The site on this inositol monophosphatase family protein from Vulcanisaeta posed a mixed chemical problem: a leucine-rich helix lay beside a β-strand, with charged side chains around both. A binder had to cover the nonpolar surface while satisfying the polar groups that it buried. All effects on binding, like the structures themselves, were computed and not measured.

Target sequence: MVSIYVEPDANEKLLLGLREIYGRFGRFKIRSLGSASLEMVMASLGRFLAFMDLRSRLRIFDIAGAYVIARAMGIGVYTLGGGDLGGELVSSDRRFSVIVSRRRDFAGEFLRLIGS

Starting minibinder, 76 residues: MILGEKEVEVKSESGNRLRFKFIAEKDDDGLDVDREIIEVDLYDDFGKFSEEDLRELYKAYLKELAKFKKEVKKKQ

Predicted complex (target, then binder):
């Protein structure tokens, strides 16, 4: 399964990008559980192929616990800019975009497809 | 606080379908947050949907989203 959140005006690019990549990394369903922390953990465990929230709307309280869990599993947690989320967690006033996947090649290829 | 939610299925002329779940939320600060959860049950043929079909389905999605936003605002 894949969980991806984009701003409403980017949903066309989301669908086109997912269609282009579909089957290249196995077959997957697109589902949102409404919980960033749960979805980050599911991606860290490999139960989700990826979790990506690209809206820059997540608060530190939404994500900090799941970040710690992912880090304990050796799974990278990244911002939209490509840096490690941990470097940005020092400010509680920030809103975050978050990317978690055990398949970094999937996340990178998808971001390339929707960025064009 | 959840102000409303709605599951919607949109269909193209060719019979291809996508399903969406809309959720409208308001947080404790009184800020209205329009939150969309896209729950797309990809049928086995999603990778075979034409670009034209996806654009048609996306246009239908936008109409349903606008309709949902109006419904939520009327309830406030």
């Amino acid at each position: 399964m894949v969980s991806i959140y984009v701003e409403p005006d980017a949903n066309e690019k989301l669908l086109l990008g997912l269609r282009e990549i579909y089957g290249r990394f196995g077959r997957f369903k697109i589902r949102s559980l409404g919980s960033a922390s749960l979805e980050m953990v599911m991606a860290s465990l490999g139960r989700f192929l990826a979790f990506m929230d690209l809206r820059s709307r997540l608060r530190i309280f939404d994500i900090a616990g799941a970040y710690v869990i992912a880090r304990a599993m050796g799974i990278g947690v990244y911002t939209l800019g490509g840096g490690d989320l941990g470097g940005e967690l020092v400010s509680s006033d920030r809103r975050f975009s978050v990317i978690v996947s055990r398949r970094r090649d999937f996340a990178g290829e998808f971001l390339r497809l929707i960025g064009s | 606080m959840i102000l409303g939610e709605k599951e919607v299925e949109v269909k193209s002329e060719s019979g291809n379908r996508l399903r969406f779940k809309f959720i409208a939320e308001k947080d404790d600060d009184g800020l209205d947050v329009d939150r969309e959860i896209i729950e797309v049950d990809l049928y086995d043929d999603f990778g075979k949907f034409s670009e034209e079909d996806l654009r048609e389905l996306y246009k239908a999605y936008l109409k349903e989203l606008a309709k949902f936003k109006k419904e939520v605002k009327k309830k406030q």

The binder's third strand paired with the target's strand at Ile30 and Ser32, while its helix and the preceding loop covered the target's helix from Asn11 to Arg19. Below, mutated residues belong to the binder and their contact partners to the target. Each trial modified the working design, the best one up to that point.

## Trial 1

Leu18Ile + Tyr61Ser altered a leucine resting on target Leu15 and a tyrosine that packed against and hydrogen-bonded to Asn11. The result was a predicted loss, and the starting design was retained. No reliable binding mode emerged; serine was probably too short to replace the ring.

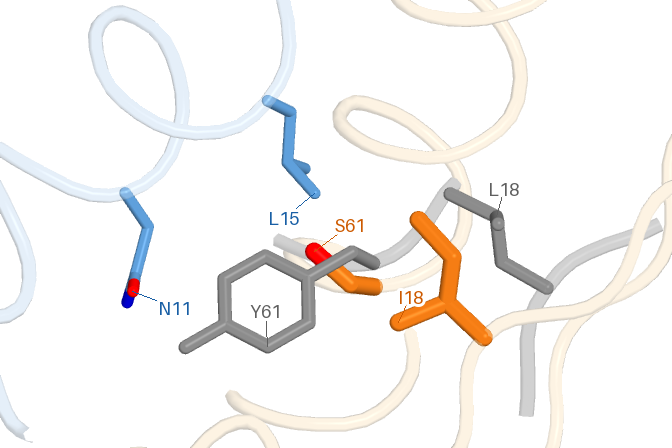
Leu18Ile + Tyr61Ser near target Asn11 and Leu15, with old side chains gray, new ones orange and target residues blue. The close-ups each come from a single predicted structure, whose polar contacts are dashed; the text follows the consensus of the predictions, so the two can differ.

## Trial 2

Val40Met + Leu42His changed the strand residue paired with target Ile30 and the loop residue nestled against Tyr22, Phe28 and Ile30. The pair was expected to reduce affinity and was dropped. The complex could not be modelled confidently, perhaps because methionine favors strands less than valine and histidine brought polarity into a nonpolar patch.

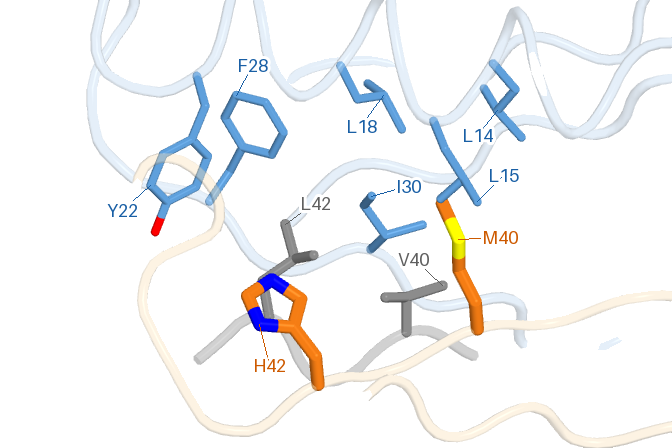
Val40Met + Leu42His, overlaid on the earlier pose, near target Tyr22, Phe28 and Ile30.

## Trial 3

In Asp34Glu + Leu42Val + Arg55Leu, Asp34 had grazed target Arg57, Leu42 had covered the Tyr22 patch, and binder Arg55 had formed a salt bridge with Glu12. A predicted loss ruled the set out. The binder's placement became uncertain, plausibly through reduced nonpolar coverage and removal of the ion pair.

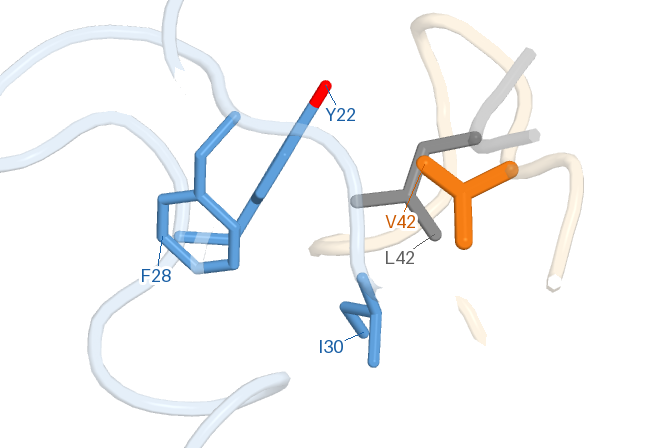
Leu42Val beside target Tyr22, Phe28 and Ile30.

## Trial 4

Glu36Phe + Glu39Tyr + Asp41Pro replaced strand acids: Glu36 lay against target Pro8, and the others formed salt bridges with Arg31. This variant was expected to reduce affinity and was set aside. It had no dependable pose. Lost charge pairing may have contributed, as may proline's poor fit in a strand.

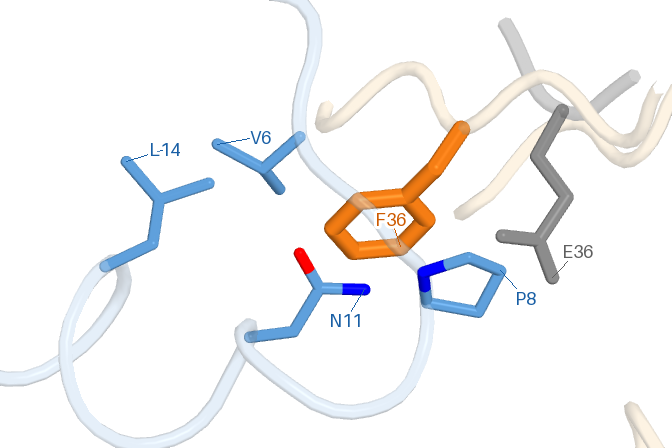
Glu36Phe near target Val6, Pro8, Asn11 and Leu14.

## Trial 5

Val40Thr + Arg55Asn + Tyr58Trp affected the contact with target Ile30, the Glu12 salt bridge, and a tyrosine that lay over Asn11 and Glu12 and hydrogen-bonded to the Pro8 backbone. The outcome was a predicted loss, leaving the working design unchanged. Without a credible pose, the cause remained open, although tryptophan may have crowded the target helix.

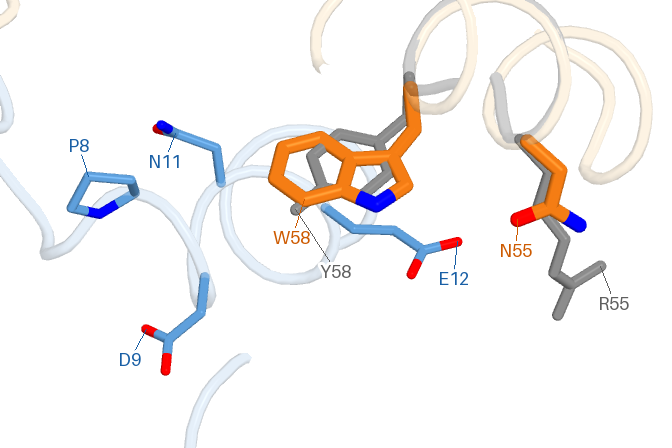
Arg55Asn + Tyr58Trp, overlaid on the earlier pose, near target Pro8, Asn11 and Glu12.

## Trial 6

Val40Ile + Tyr43Pro changed the valine paired with target Ile30 and a loop tyrosine that only brushed Tyr22. A predicted gain made this the working design. Ile40 kept the backbone hydrogen bond and packing, and Pro43 remained peripheral. The binder shifted, pairing Ile38 with the Ser32 backbone and Asp41 with Lys29, while Tyr61 lost its bond to Asn11. Isoleucine may have added nonpolar bulk while preserving β-branching, or proline may have stiffened the loop.

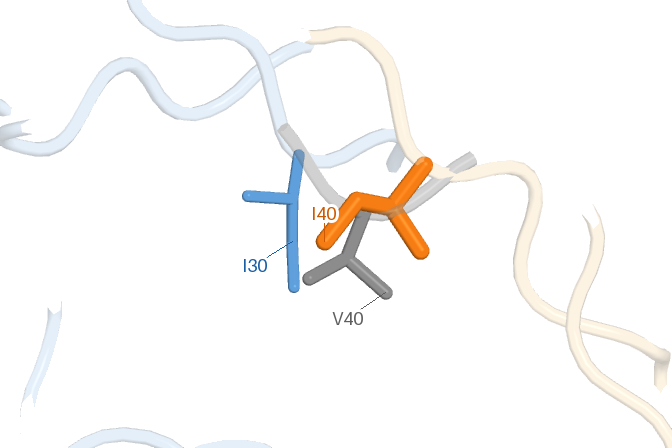
Val40Ile beside target Ile30.

## Trial 7

Before Glu36Met + Phe49Leu + Tyr61Phe, Glu36 lightly touched target Ser32 to Gly34, the Phe49 backbone bonded to Arg19, and Tyr61 bonded to the Pro8 backbone. The set was rejected with a large predicted loss. Met36 made no stable contact, Leu49 kept the backbone bond, and Phe61 merely skimmed Pro8. With new polar contacts appearing elsewhere, these changes did not explain the size of the loss.

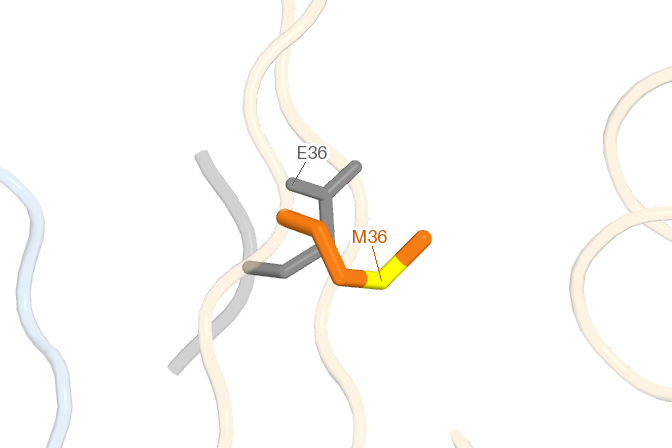
Glu36Met, with no target residue close enough to draw.

## Trial 8

Ile38Gln + Asp41Gly + Leu65Trp replaced an isoleucine touching target Pro8 and paired with Ser32, the acid bridging to Lys29, and a leucine near Pro8 and Asp9. The mutations were expected to reduce affinity and were not kept. In a shifted pose, Gln38 bonded to Asn11 in place of Ser32, while Gly41 and Trp65 lacked persistent contacts. Weaker strand pairing and the lost salt bridge were plausible causes.

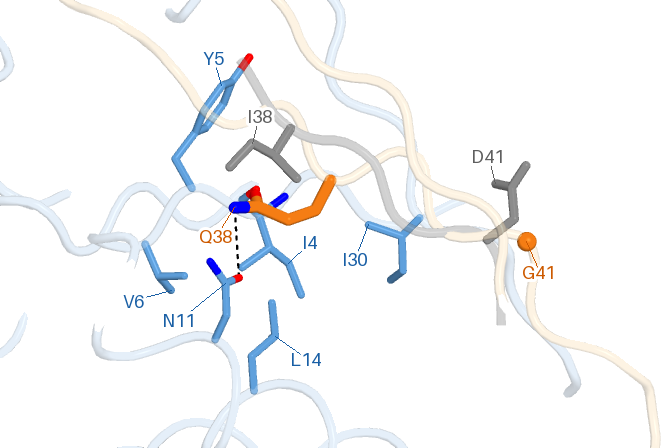
Ile38Gln + Asp41Gly near target Val6, Asn11, Leu14 and Ile30, with the old binder overlaid on the new pose.

## Trial 9

Glu36Lys + Ile38Arg + Ile40Leu altered the strand where it grazed target Gly34, touched Pro8, and paired with Ser32 and Ile30. A predicted loss followed, so none was adopted. Both backbone pairings survived, but the pose moved, Lys36 made no lasting contact, and Leu42 left Ile30. Losing β-branching at position 40 or reversing the charge at 36 may have been responsible.

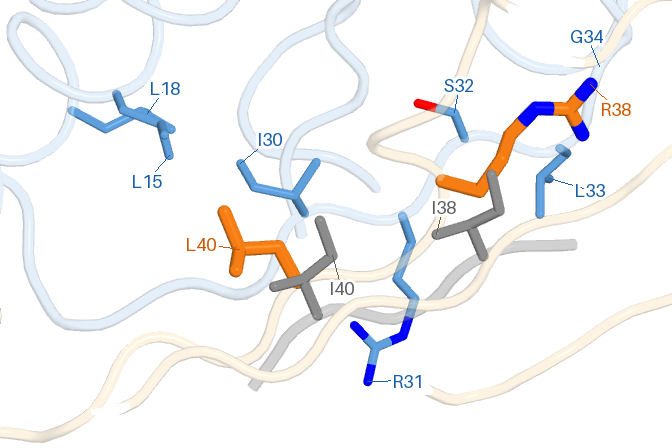
Ile38Arg + Ile40Leu near target Ile30, Arg31 and Ser32.

## Trial 10

Glu39Lys + Leu42Ile + Phe46Leu changed the acid bridging to target Arg31, the leucine on the Tyr22 patch, and a ring seated against Leu18, Arg19 and Tyr22. The predicted loss was large, and the variant was discarded. No trustworthy pose was found; reshaping both loop residues probably weakened the nonpolar anchor.

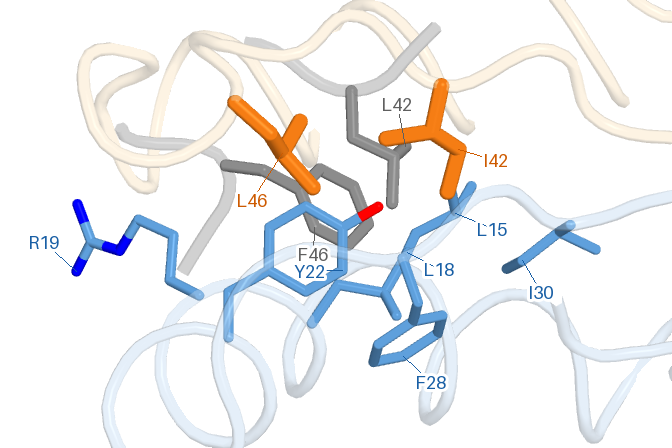
Leu42Ile + Phe46Leu among target Leu18, Arg19, Tyr22, Phe28 and Ile30.

## Trial 11

Glu36Arg + Leu42Ile replaced the acid near target Ser32 and the leucine that bonded through its backbone to Tyr22 and packed against Tyr22, Phe28 and Ile30. This pair was expected to reduce affinity and went no further. Arg36 just reached Ser32, and Ile42 retained only packing on Tyr22, suggesting that leucine's shape fitted better. Binder Arg35 also approached the like-charged target Arg55.

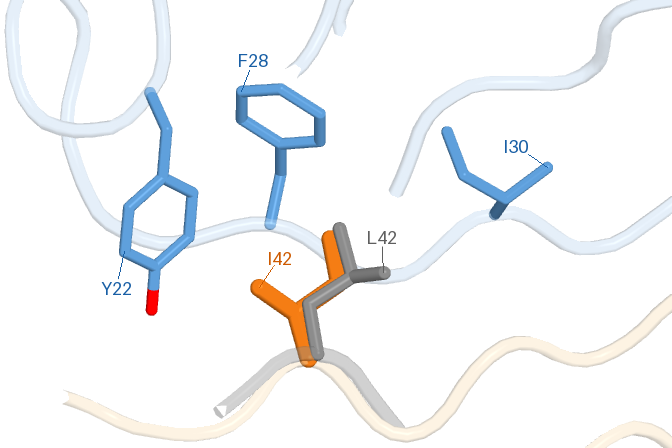
Leu42Ile beside target Tyr22, Phe28 and Ile30.

## Trial 12

In Ile38Arg + Glu51Lys + Tyr58Asn, Ile38 had touched target Pro8 and paired with Ser32, Glu51 had rested on Leu16, and Tyr58 had bonded to the Ala10 backbone while covering Ala10 to Glu12 and Leu15. The set gave a predicted gain and was carried forward. Arg38 kept the pairing, Lys51 still touched Leu16, and Asn58 hydrogen-bonded to Asn11 and the Glu12 backbone. The pose shifted, restoring binder Leu18 against Leu15. A compact amide may have suited the polar start of the target helix, though its effect was not isolated.

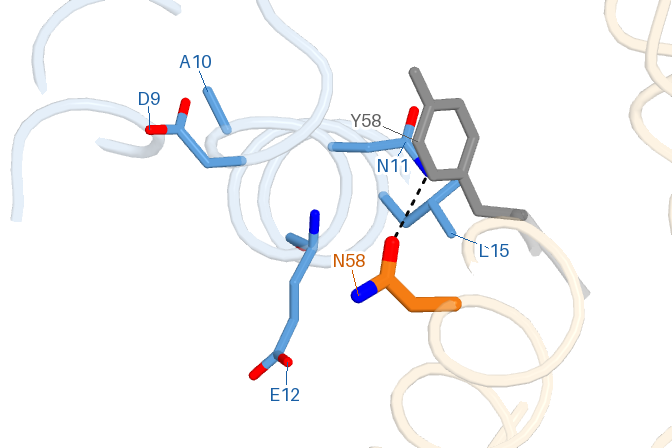
Tyr58Asn near target Ala10, Asn11, Glu12 and Leu15.

## Trial 13

Phe20Tyr + Glu39Arg + Leu54Ile involved light contacts from Phe20 to target Asn11 and Leu15 and from Glu39 to Ile30 and Arg31, plus Leu54 packing against Leu15, Leu16 and Arg19. Expected to enhance affinity, the variant became the working design. Tyr20 hydrogen-bonded to Asn11, Ile54 preserved the packing, and Arg39 lay against Arg31 despite their like charges. The added hydroxyl offered the likeliest explanation.

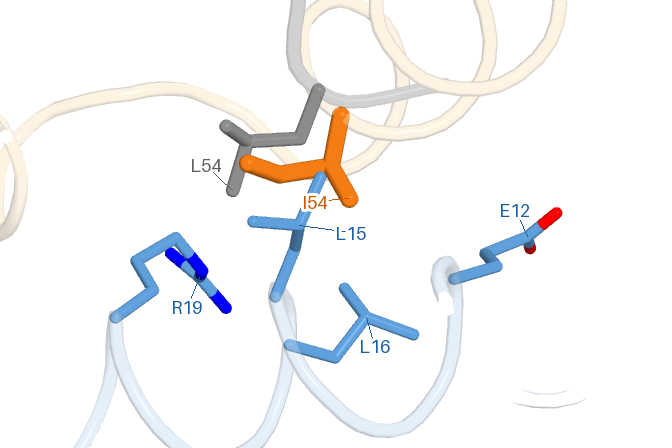
Leu54Ile near target Leu15, Leu16 and Arg19.

## Trial 14

Leu18Phe + Arg35Met + Ile54Phe changed the residues on target Leu15 and Leu16, together with an arginine skirting Tyr5. A large predicted loss excluded the set. Both rings kept their predecessors' partners and Met35 grazed Pro8, but the Arg38–Ser32 pairing, Ile40–Ile30 packing and Asn58 bond to the Glu12 backbone disappeared. The bulkier rings may have pried the interface apart.

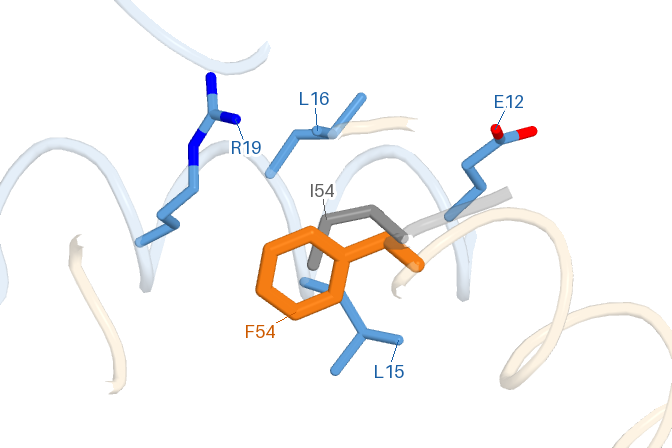
Ile54Phe near target Leu15, Leu16 and Arg19.

## Trial 15

Leu18Asp + Arg38Asn + Asn58Asp altered the contacts with target Leu15, Ser32, and Asn11 and Glu12, respectively. They were expected to reduce affinity sharply and were rejected. No convincing complex was obtained. Asp18 would have put charge against a leucine, while Asp58 could no longer donate a side-chain hydrogen bond and probably repelled Glu12.

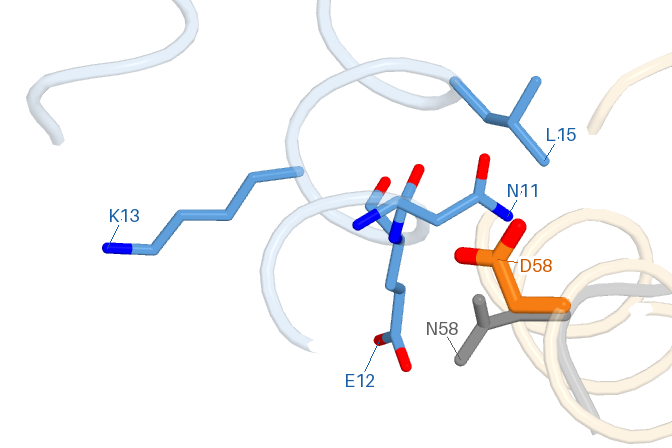
Asn58Asp, overlaid on the earlier pose, near target Asn11, Glu12 and Leu15.

## Trial 16

Arg35Val + Arg39Glu + Tyr61Phe replaced the arginine skirting target Tyr5, the arginine against Arg31, and the tyrosine packed on Asn11. The combination was adopted on a predicted gain. Val35 brushed Pro8, the restored Glu39 packed against Arg31, Phe61 covered Pro8 and Asn11, and binder Asp28 formed a salt bridge with Arg95. Less positive charge may have helped, although binder Arg19 now neared Arg31. Tyr61Phe had also appeared in trial 7, so its value remained uncertain.

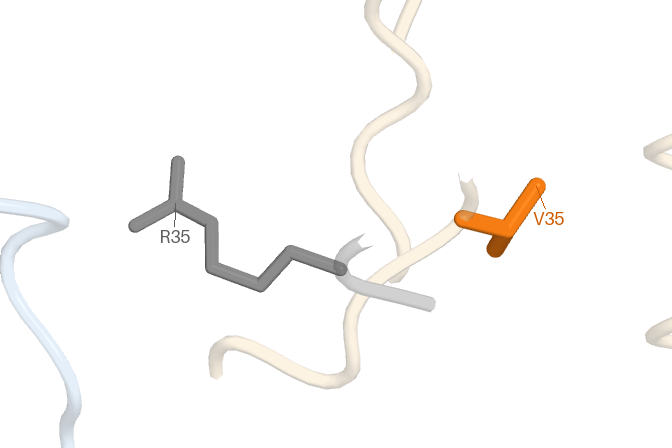
Arg35Val, with the old binder overlaid on the new pose and no target residue close enough to draw.

## Trial 17

Lys26Pro + Gly47Pro + Leu57Val changed a loop glycine that grazed target Arg19 and Tyr22 and two residues without stable target contacts. The variant showed a large predicted loss and was not retained. Neither proline engaged the target, and Val57 only brushed Leu15. The pose shifted, breaking the salt bridges from Asp28 to target Arg95 and from Glu36 to target Arg55. The prolines may have distorted the binder's strand and loop.

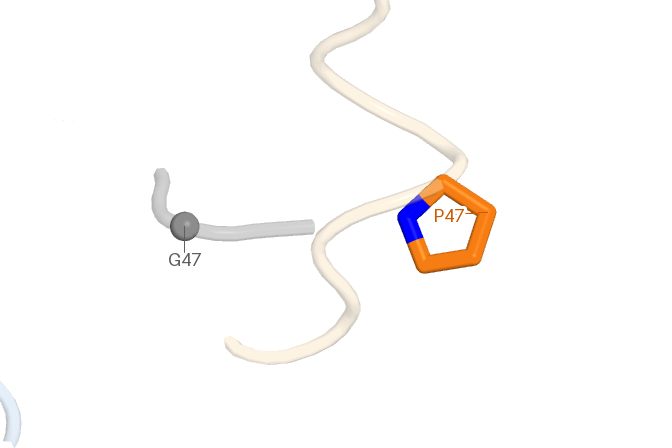
Gly47Pro, with the old binder overlaid on the new pose and no target residue close enough to draw.

## Final design

The best design came from trial 16. It carried Phe20Tyr + Arg35Val + Ile38Arg + Val40Ile + Tyr43Pro + Glu51Lys + Leu54Ile + Tyr58Asn + Tyr61Phe, with a confidently modelled interface and a large predicted gain over the start.

Final sequence: MILGEKEVEVKSESGNRLRYKFIAEKDDDGLDVDVEIREIDLPDDFGKFSKEDIRELNKAFLKELAKFKKEVKKKQ

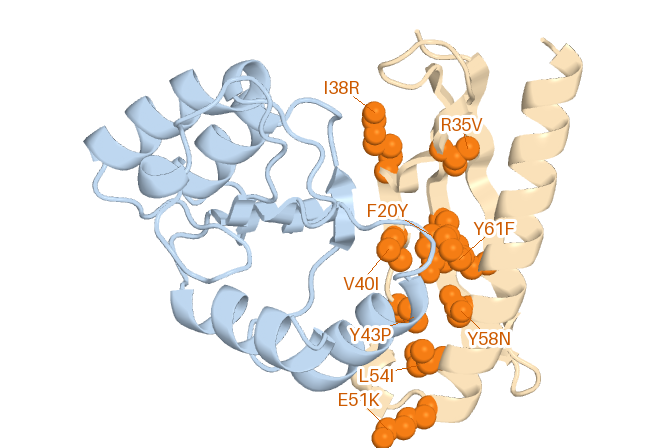
The final complex, with the target pale blue, the binder pale orange and side chains that differ from the start as orange spheres.

## What the predictions favored

Because mutations came in groups, these preferences were inferences. The predictions favored backbone pairing from binder positions 38 and 40 to target Ser32 and Ile30, with a β-branched nonpolar residue at 40. They favored leucine at 42 and phenylalanine at 46 around target Tyr22, and medium-sized aliphatic residues at 18 and 54 against target Leu15. Around target Asn11, the preferred arrangement combined neutral hydrogen bonders, Tyr20 and Asn58, with an aromatic ring at 61. Acids at binder positions 28, 34, 36, 41 and 44 complemented the target's surrounding arginines.

Predicted losses accompanied every replacement of binder Leu18, Glu36, Asp41 or Leu42. The predictions also argued against bulky rings at 18 and 54, negative charge at 18 or 58, and proline within the strands or in place of Gly47.